# Editing an antibody against a putative Se/S carrier protein

Our target is a putative Se/S carrier protein-like domain-containing protein from Eubacteriales, or possibly one domain of it. The site spans a helix rich in charged residues, the loop that follows it, and neighbouring strands that offer nonpolar surface.

Target sequence: MDCLAVYDSGNYTIKMCRHFEKKGYAFEVISLPCKIAHTGCSYCLKFPEEYKDMVVAESKAMNYPVRYLYRVVKGHLKNTYEKIPL

Starting antibody Fv: VH: QVQLVQSGAEVKKPGASVKVSCKASGYIFTNFDIHWVRQAPGQGLEWMGRIKPEDGDTKYAPRLQDRVTMTRDTSTSTVYMELSSLRSEDTAVYYCARIRILSRQFGILSFYWGQGTTVTVSS VL: DVVMTQSPLSLPVTLGQPASISCKSSQSLLNSDGNFYLNWFQQRPGQSPRRLIYKNFLDDSGVPDRFSGSGSGTDFTLKISRVEAEDVGVYYCMQYLDDPFTFGQGTRLEIK

Predicted starting complex, target first:
Amino acid sequence: MDCLAVYDSGNYTIKMCRHFEKKGYAFEVISLPCKIAHTGCSYCLKFPEEYKDMVVAESKAMNYPVRYLYRVVKGHLKNTYEKIPL
Amino acid sequence: QVQLVQSGAEVKKPGASVKVSCKASGYIFTNFDIHWVRQAPGQGLEWMGRIKPEDGDTKYAPRLQDRVTMTRDTSTSTVYMELSSLRSEDTAVYYCARIRILSRQFGILSFYWGQGTTVTVSS
Amino acid sequence: DVVMTQSPLSLPVTLGQPASISCKSSQSLLNSDGNFYLNWFQQRPGQSPRRLIYKNFLDDSGVPDRFSGSGSGTDFTLKISRVEAEDVGVYYCMQYLDDPFTFGQGTRLEIK
Repeated sequence: MDCLAVYDSGNYTIKMCRHFEKKGYAFEVISLPCKIAHTGCSYCLKFPEEYKDMVVAESKAMNYPVRYLYRVVKGHLKNTYEKIPL
Repeated sequence: QVQLVQSGAEVKKPGASVKVSCKASGYIFTNFDIHWVRQAPGQGLEWMGRIKPEDGDTKYAPRLQDRVTMTRDTSTSTVYMELSSLRSEDTAVYYCARIRILSRQFGILSFYWGQGTTVTVSS
Repeated sequence: DVVMTQSPLSLPVTLGQPASISCKSSQSLLNSDGNFYLNWFQQRPGQSPRRLIYKNFLDDSGVPDRFSGSGSGTDFTLKISRVEAEDVGVYYCMQYLDDPFTFGQGTRLEIK
């Protein structure tokens, strides 16, 4: 399963994506799905759930704390999203 | 950490073949394409082709397609590049590279090179 | 295949002076998402190439602020505002819009 981490800005999302890329992780920056985006286009970090604790901890350590965290639940036609408490 | 470790240097005669290995570690091998790029002495980089490890699908540079074969072994997380009918102009350093586009919108590339394998073709 | 052409091929520069490297593509690198699919690499002697910059995001701690990229369409430029001794090497542009990915022939930067 994949997770989505939402930051305060797209710039923080990109910085964290590059941080993890330098450590050998190929996490992705995607548009925040419309189901969970309320006010226009936003971006999030997409990564395998097994790295959830690492992503949250290292983001906090770099002063770019994750604001919202979601689990992607794959559906037959559309994905759904479960909010994960931080 | 992502690592691509290539096999050692090779010296070959014209007309022979060479097979270079590239062992991947630190990530899920089947999720990422492996490209091969070579560099002749004093020359620039030349793309040779790529392989998709999940199904073995390949694409080769037109100049080389008659002589190059790329394969993989998912059980050892290893990609192979074989170049046949070697000529002196095939003398080069051969690199494997893992390339993935992490964001097309922001132009973020994941790009990891192997250490290179020197192949010398001489009579 | 998209052909990438660099100039100059050799660039002797005095320490502390600016340097500029041009890269031209045989077709536009503009994707439908509005982005140009070009990247720059640096290769120091005896080493594998390393990724250098992307045009809008230079916040990688491994890339000094003195490096910048610009350009559009088919014409792209890598600039170094003040060349340092560690900048010696060969610089390549690469397009990743179309398969196969293709490289420029390289620009050798040297301190004179």

Every structure and binding effect here comes from computation, and none from measurement. Numbering runs sequentially along each chain, and we compare each variant with the parent, meaning the best design so far.

At the start, the heavy chain's CDR-H3 loop lies across target Ile14, Cys17, Val29 and Tyr43, while the light chain's CDR-L2 meets target Arg18 and Lys22 on the helix.

## Heavy F106L

We begin with heavy F106L, and predicted binding is essentially unchanged. In CDR-H3, Phe106 rests against target Ile14, Val29 and Tyr43. The smaller leucine keeps only Tyr43, while heavy Gln105 gains a hydrogen bond to target Ser31. The aromatic ring appears dispensable, but with no advantage to leucine, we keep the parent.

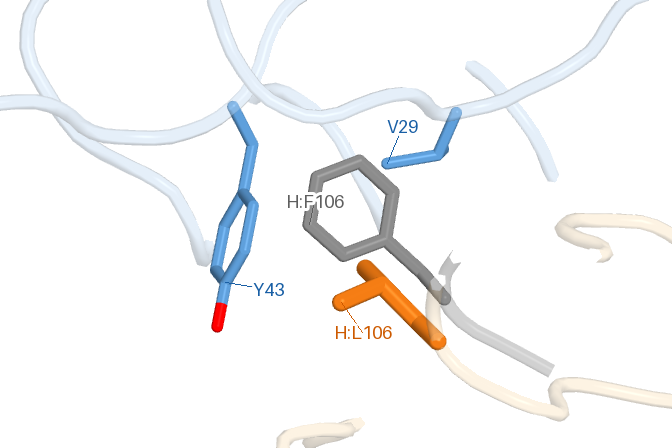
Heavy F106L near target Val29 and Tyr43, with the old binder laid onto the new pose, the old side chain gray, the new one orange and target residues blue. Dashes in these pictures mark polar contacts in a single prediction; the description keeps to bonds found in a majority of the models.

## Heavy I108W + light D60E

With heavy I108W + light D60E, the modelled interface deteriorates. In the parent, heavy Ile108 of CDR-H3 touches target Ile14, and light Asp60 of CDR-L2 forms a salt bridge with target Lys22. The variant cannot be placed reliably, so its contacts are unknown. Tryptophan may crowd the helix, or the longer glutamate may misplace its charge.

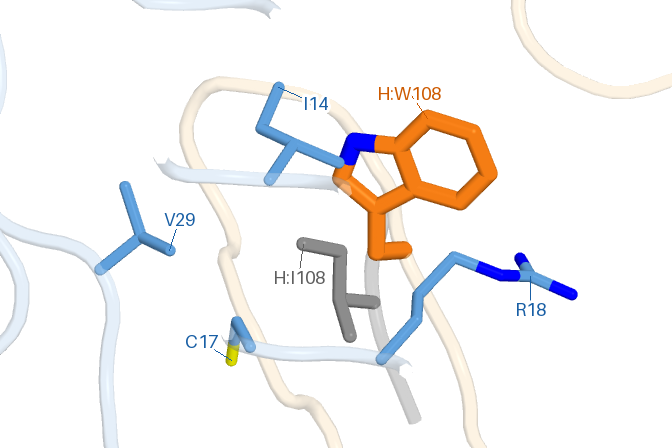
Heavy I108W with target Ile14, Cys17, Arg18 and Val29.

## Heavy L102W + light S61Y

Predicted binding is weaker for heavy L102W + light S61Y. Heavy Leu102 lies against target Cys17 and Glu21, and its backbone hydrogen-bonds to that of target Val29. Light Ser61 hydrogen-bonds to target Lys22. Both become large aromatics, and no dependable pose emerges. Excess bulk is a plausible cause, at either position.

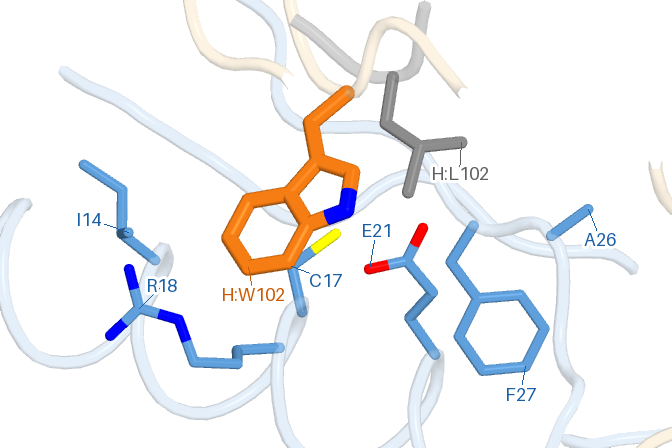
Heavy L102W among target Ile14, Cys17, Arg18, Glu21, Ala26 and Phe27.

## Heavy L109K

Heavy L109K is predicted to diminish binding. This CDR-H3 leucine has no consistent target contact in the parent, and the variant's placement is uncertain, so contacts don't explain the result. Perhaps lysine disturbs the loop, or its positive charge is unwelcome near a helix carrying target Arg18 and Lys22.

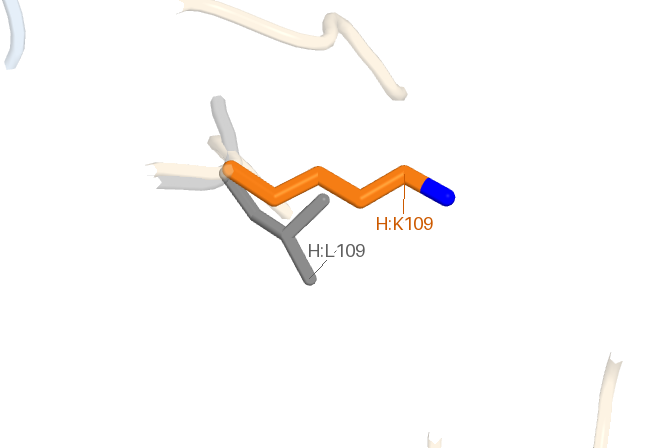
Heavy L109K, with no target residue close enough to draw.

## Heavy R100F + light D60N

When we take heavy R100F + light D60N, predicted binding weakens. Look at the charges: heavy Arg100 pairs with target Glu28 while leaning on target Ala26, and light Asp60 pairs with target Lys22. Neither replacement can form a salt bridge. That loss probably matters, though we have no trustworthy pose and cannot separate the edits.

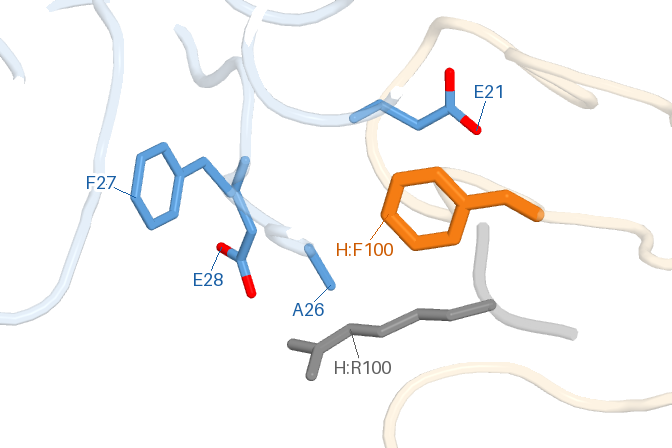
Heavy R100F beside target Glu21, Ala26, Phe27 and Glu28.

## Heavy S103V + light Y54W

The modelled interface deteriorates with heavy S103V + light Y54W. Heavy Ser103 only grazes target Val29, and light Tyr54, in the framework, makes no lasting contact. How the variant sits is unresolved. A branched side chain might strain CDR-H3, or tryptophan might disturb the antibody's own packing.

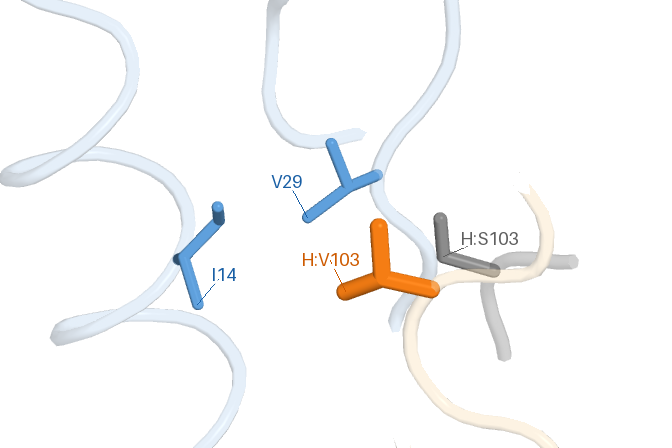
Heavy S103V with target Ile14 and Val29.

## Heavy Q105I

Heavy Q105I leaves predicted binding about level. Gln105, in CDR-H3, both touches target Tyr43 and hydrogen-bonds to it. Isoleucine gives up the bond but spreads over target Ile30, Ser31 and Tyr43, while heavy Leu102 loses contact with target Cys17. The gains and losses seem to cancel, and the starting design remains the parent.

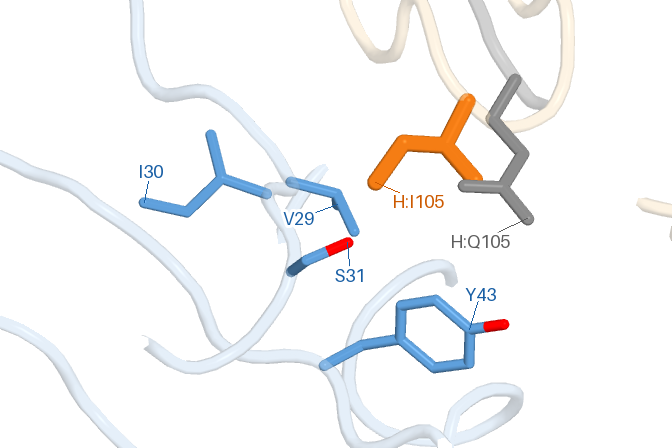
Heavy Q105I alongside target Val29, Ile30, Ser31 and Tyr43.

## Heavy Q105V + light D33N

For heavy Q105V + light D33N, predicted binding is much stronger. Heavy Val105 sits against target Tyr43 without glutamine's hydrogen bond. In CDR-L1, light Asn33 just brushes the same tyrosine, where aspartate had no regular contact.

A compact nonpolar group and one less negative charge may suit the surroundings of that ring. Still, these modest contact changes hardly explain so large a gain, and neither edit is tested alone. Both pass into the new parent.

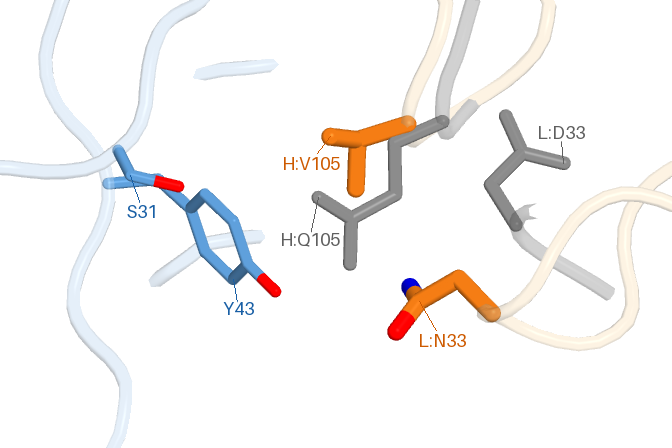
Heavy Q105V + light D33N with target Ser31 and Tyr43.

## Heavy S103I + heavy F111N

Heavy S103I + heavy F111N is predicted to diminish binding sharply. In this parent, heavy Ser103 rests on target Val29, and heavy Phe111 skims target Glu21. The variant finds no convincing pose. Both branched replacements at heavy position 103 accompany losses, suggesting limited room, but each has a companion edit. Here, losing phenylalanine could also unsettle the base of CDR-H3.

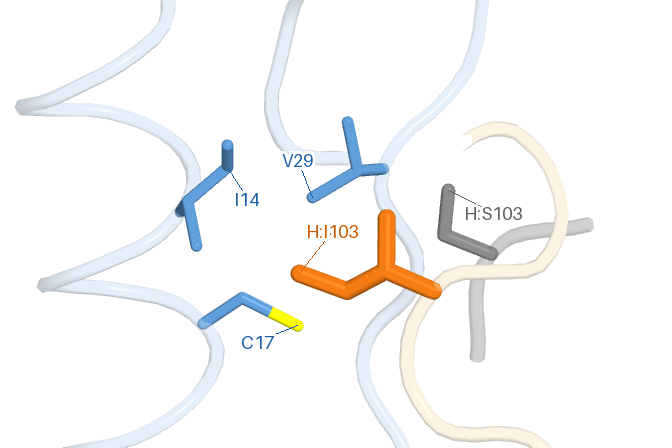
Heavy S103I near target Ile14, Cys17 and Val29.

## Heavy E54K

With heavy E54K, predicted binding hardly moves. Neither glutamate nor lysine at this CDR-H2 position engages the target consistently, which may be why reversing the charge is tolerated. Elsewhere, light Asp59 loses its salt bridge with target Arg18 at no evident net cost. We leave this edit behind.

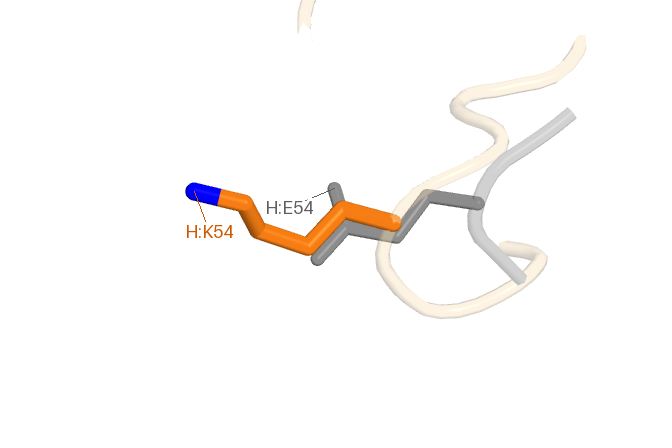
Heavy E54K, with no target residue within drawing distance.

## Heavy F106S + light S61G

The modelled interface improves with heavy F106S + light S61G. Heavy Ser106 keeps target Tyr43 but gives up phenylalanine's contacts with target Ile14 and Val29. Light Gly61 loses serine's by now faint touch on target Lys22.

Now watch the neighbours. Heavy Val105 reaches target Ile30, heavy Ile108 reaches target Val29, and light Asp60 gains a salt bridge with target Arg18. Smaller side chains may let both loops settle differently. The credit belongs to the pair, and this variant becomes the parent.

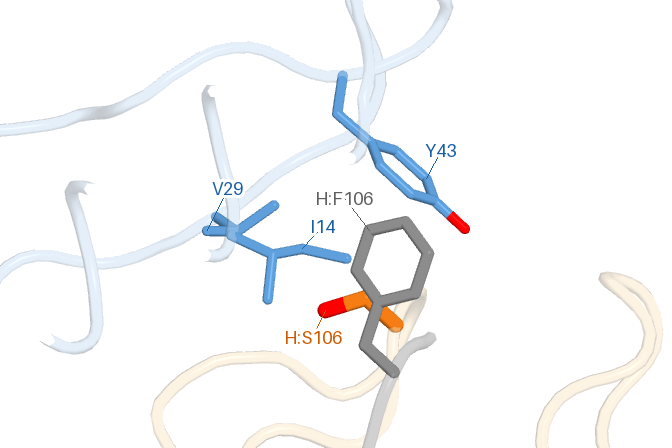
Heavy F106S with target Ile14, Val29 and Tyr43.

## Heavy L109E + light D59W

Predicted binding is far weaker with heavy L109E + light D59W. Both positions face target Arg18: heavy Leu109 brushes it, and light Asp59 forms a salt bridge with it. You might expect the new glutamate to replace the lost acid, but no reliable pose supports that. Tryptophan may be too bulky, or heavy position 109 may tolerate charge poorly, which would also fit the lysine result.

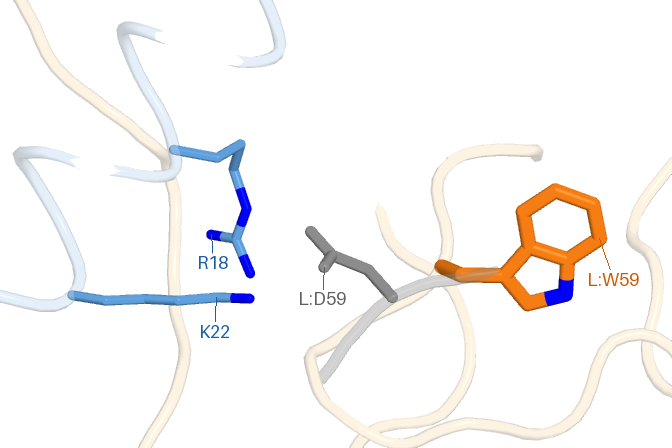
Light D59W near target Arg18 and Lys22, with the variant laid onto the earlier design's pose.

## Heavy R100S + heavy V105I

With heavy R100S + heavy V105I, the modelled interface deteriorates severely. The parent's heavy Arg100 engages target Ala26 and Glu28, and heavy Val105 covers target Ile30 and Tyr43. The new contacts cannot be assigned. Since isoleucine at heavy position 105 is tolerated in the starting design, losing arginine's reach and charge is the likelier cause, though that remains an inference.

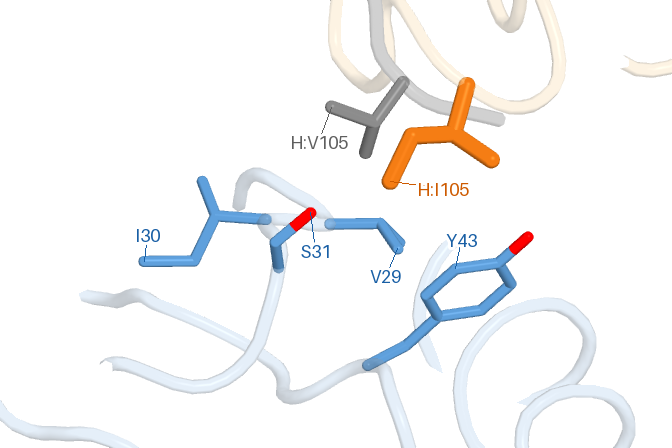
Heavy V105I beside target Val29, Ile30, Ser31 and Tyr43.

## Heavy I99A

Heavy I99A is predicted to boost binding. Neither isoleucine nor alanine at this spot near the start of CDR-H3 holds a target contact, so the effect looks indirect. Target Glu21 changes partners, losing a hydrogen bond from heavy Tyr112 and gaining a salt bridge with light Arg51 in the framework. Trimming the side chain may allow that rearrangement. We carry the edit into the parent.

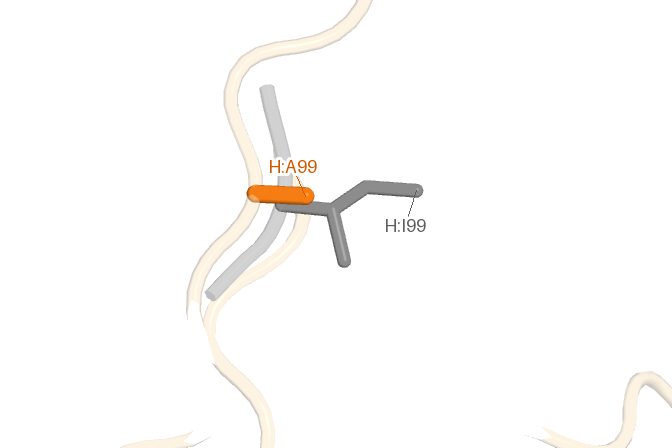
Heavy I99A, with no target residue near enough to show.

## Heavy R98G + light G61E

Predicted binding becomes much weaker with heavy R98G + light G61E. Heavy Arg98, at the base of CDR-H3, only grazes target Glu21 and Gly24, and light Gly61 has no stable contact. With the variant's pose in doubt, contacts tell us little. Glycine may loosen the heavy loop, or glutamate may sit badly beside light Asp59 and Asp60.

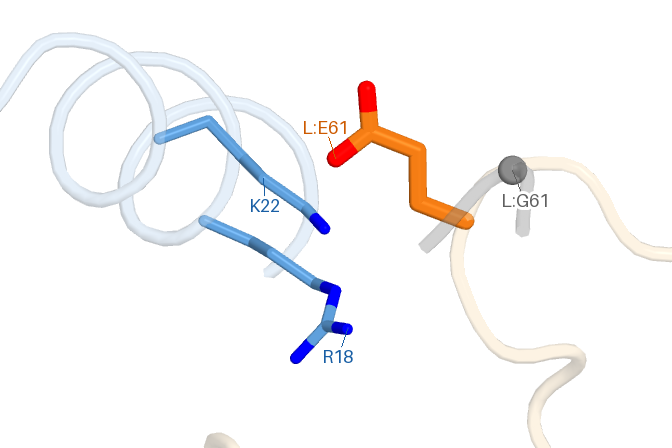
Light G61E with target Arg18 and Lys22.

## Heavy Y112R

Heavy Y112R makes no appreciable difference to predicted binding. Tyr112, at the end of CDR-H3, has no persistent target contact in this parent. Arginine forms a salt bridge with target Glu21, but light Arg51 loses its own bridge to that residue. One partner apparently just replaces another, so the parent stands.

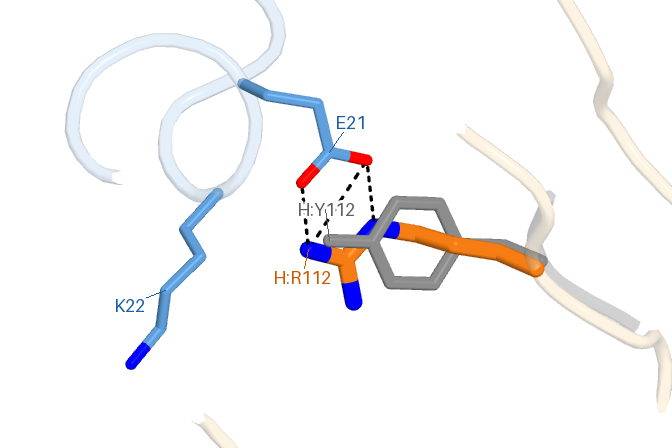
Heavy Y112R near target Glu21 and Lys22.

## Heavy I99A + Q105V + F106S, with light D33N + S61G

These edits together give the best design of the series, with predicted binding far stronger than at the start and a confidently modelled interface.

Final sequence: VH: QVQLVQSGAEVKKPGASVKVSCKASGYIFTNFDIHWVRQAPGQGLEWMGRIKPEDGDTKYAPRLQDRVTMTRDTSTSTVYMELSSLRSEDTAVYYCARARILSRVSGILSFYWGQGTTVTVSS VL: DVVMTQSPLSLPVTLGQPASISCKSSQSLLNSNGNFYLNWFQQRPGQSPRRLIYKNFLDDGGVPDRFSGSGSGTDFTLKISRVEAEDVGVYYCMQYLDDPFTFGQGTRLEIK

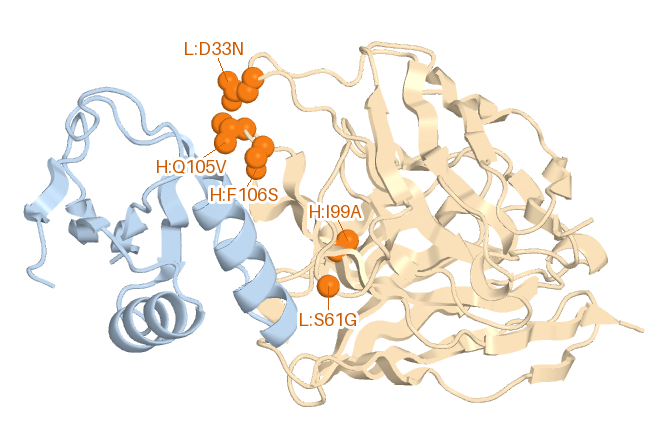
The whole final complex, with the target pale blue, the binder pale orange and side chains that differ from the start as orange spheres.

## What this target wants from a binder

The predictions favor an interface carried by CDR-H3. It needs a long, positive side chain at heavy position 100 for target Glu28, and medium-sized nonpolar ones at heavy 102 and 108 for the patch around target Ile14, Cys17 and Val29. The backbone of target Val29 hydrogen-bonds to heavy Leu102 and Ser103.

Around target Tyr43, the favored combination is compact and uncharged: heavy Val105 and Ser106, with light Asn35 supplying a hydrogen bond. Heavy Tyr27, Asn31 and Phe32 cover the target loop from Gly24 to Ala26. On the helix, light Arg51 and heavy Ser110 meet target Glu21, while light Asp60 rests against target Lys22. Alanine is favored over isoleucine at heavy 99, even without a target contact.

The predictions argue against charge at heavy 109, tryptophan at heavy 102 or 108, branching at heavy 103, and removing heavy Arg98, heavy Arg100 or the CDR-L2 acids. Most of these warnings come from paired edits, so treat them as provisional. Overall, the modelled interface favors keeping the charged anchors and giving the loops room to settle.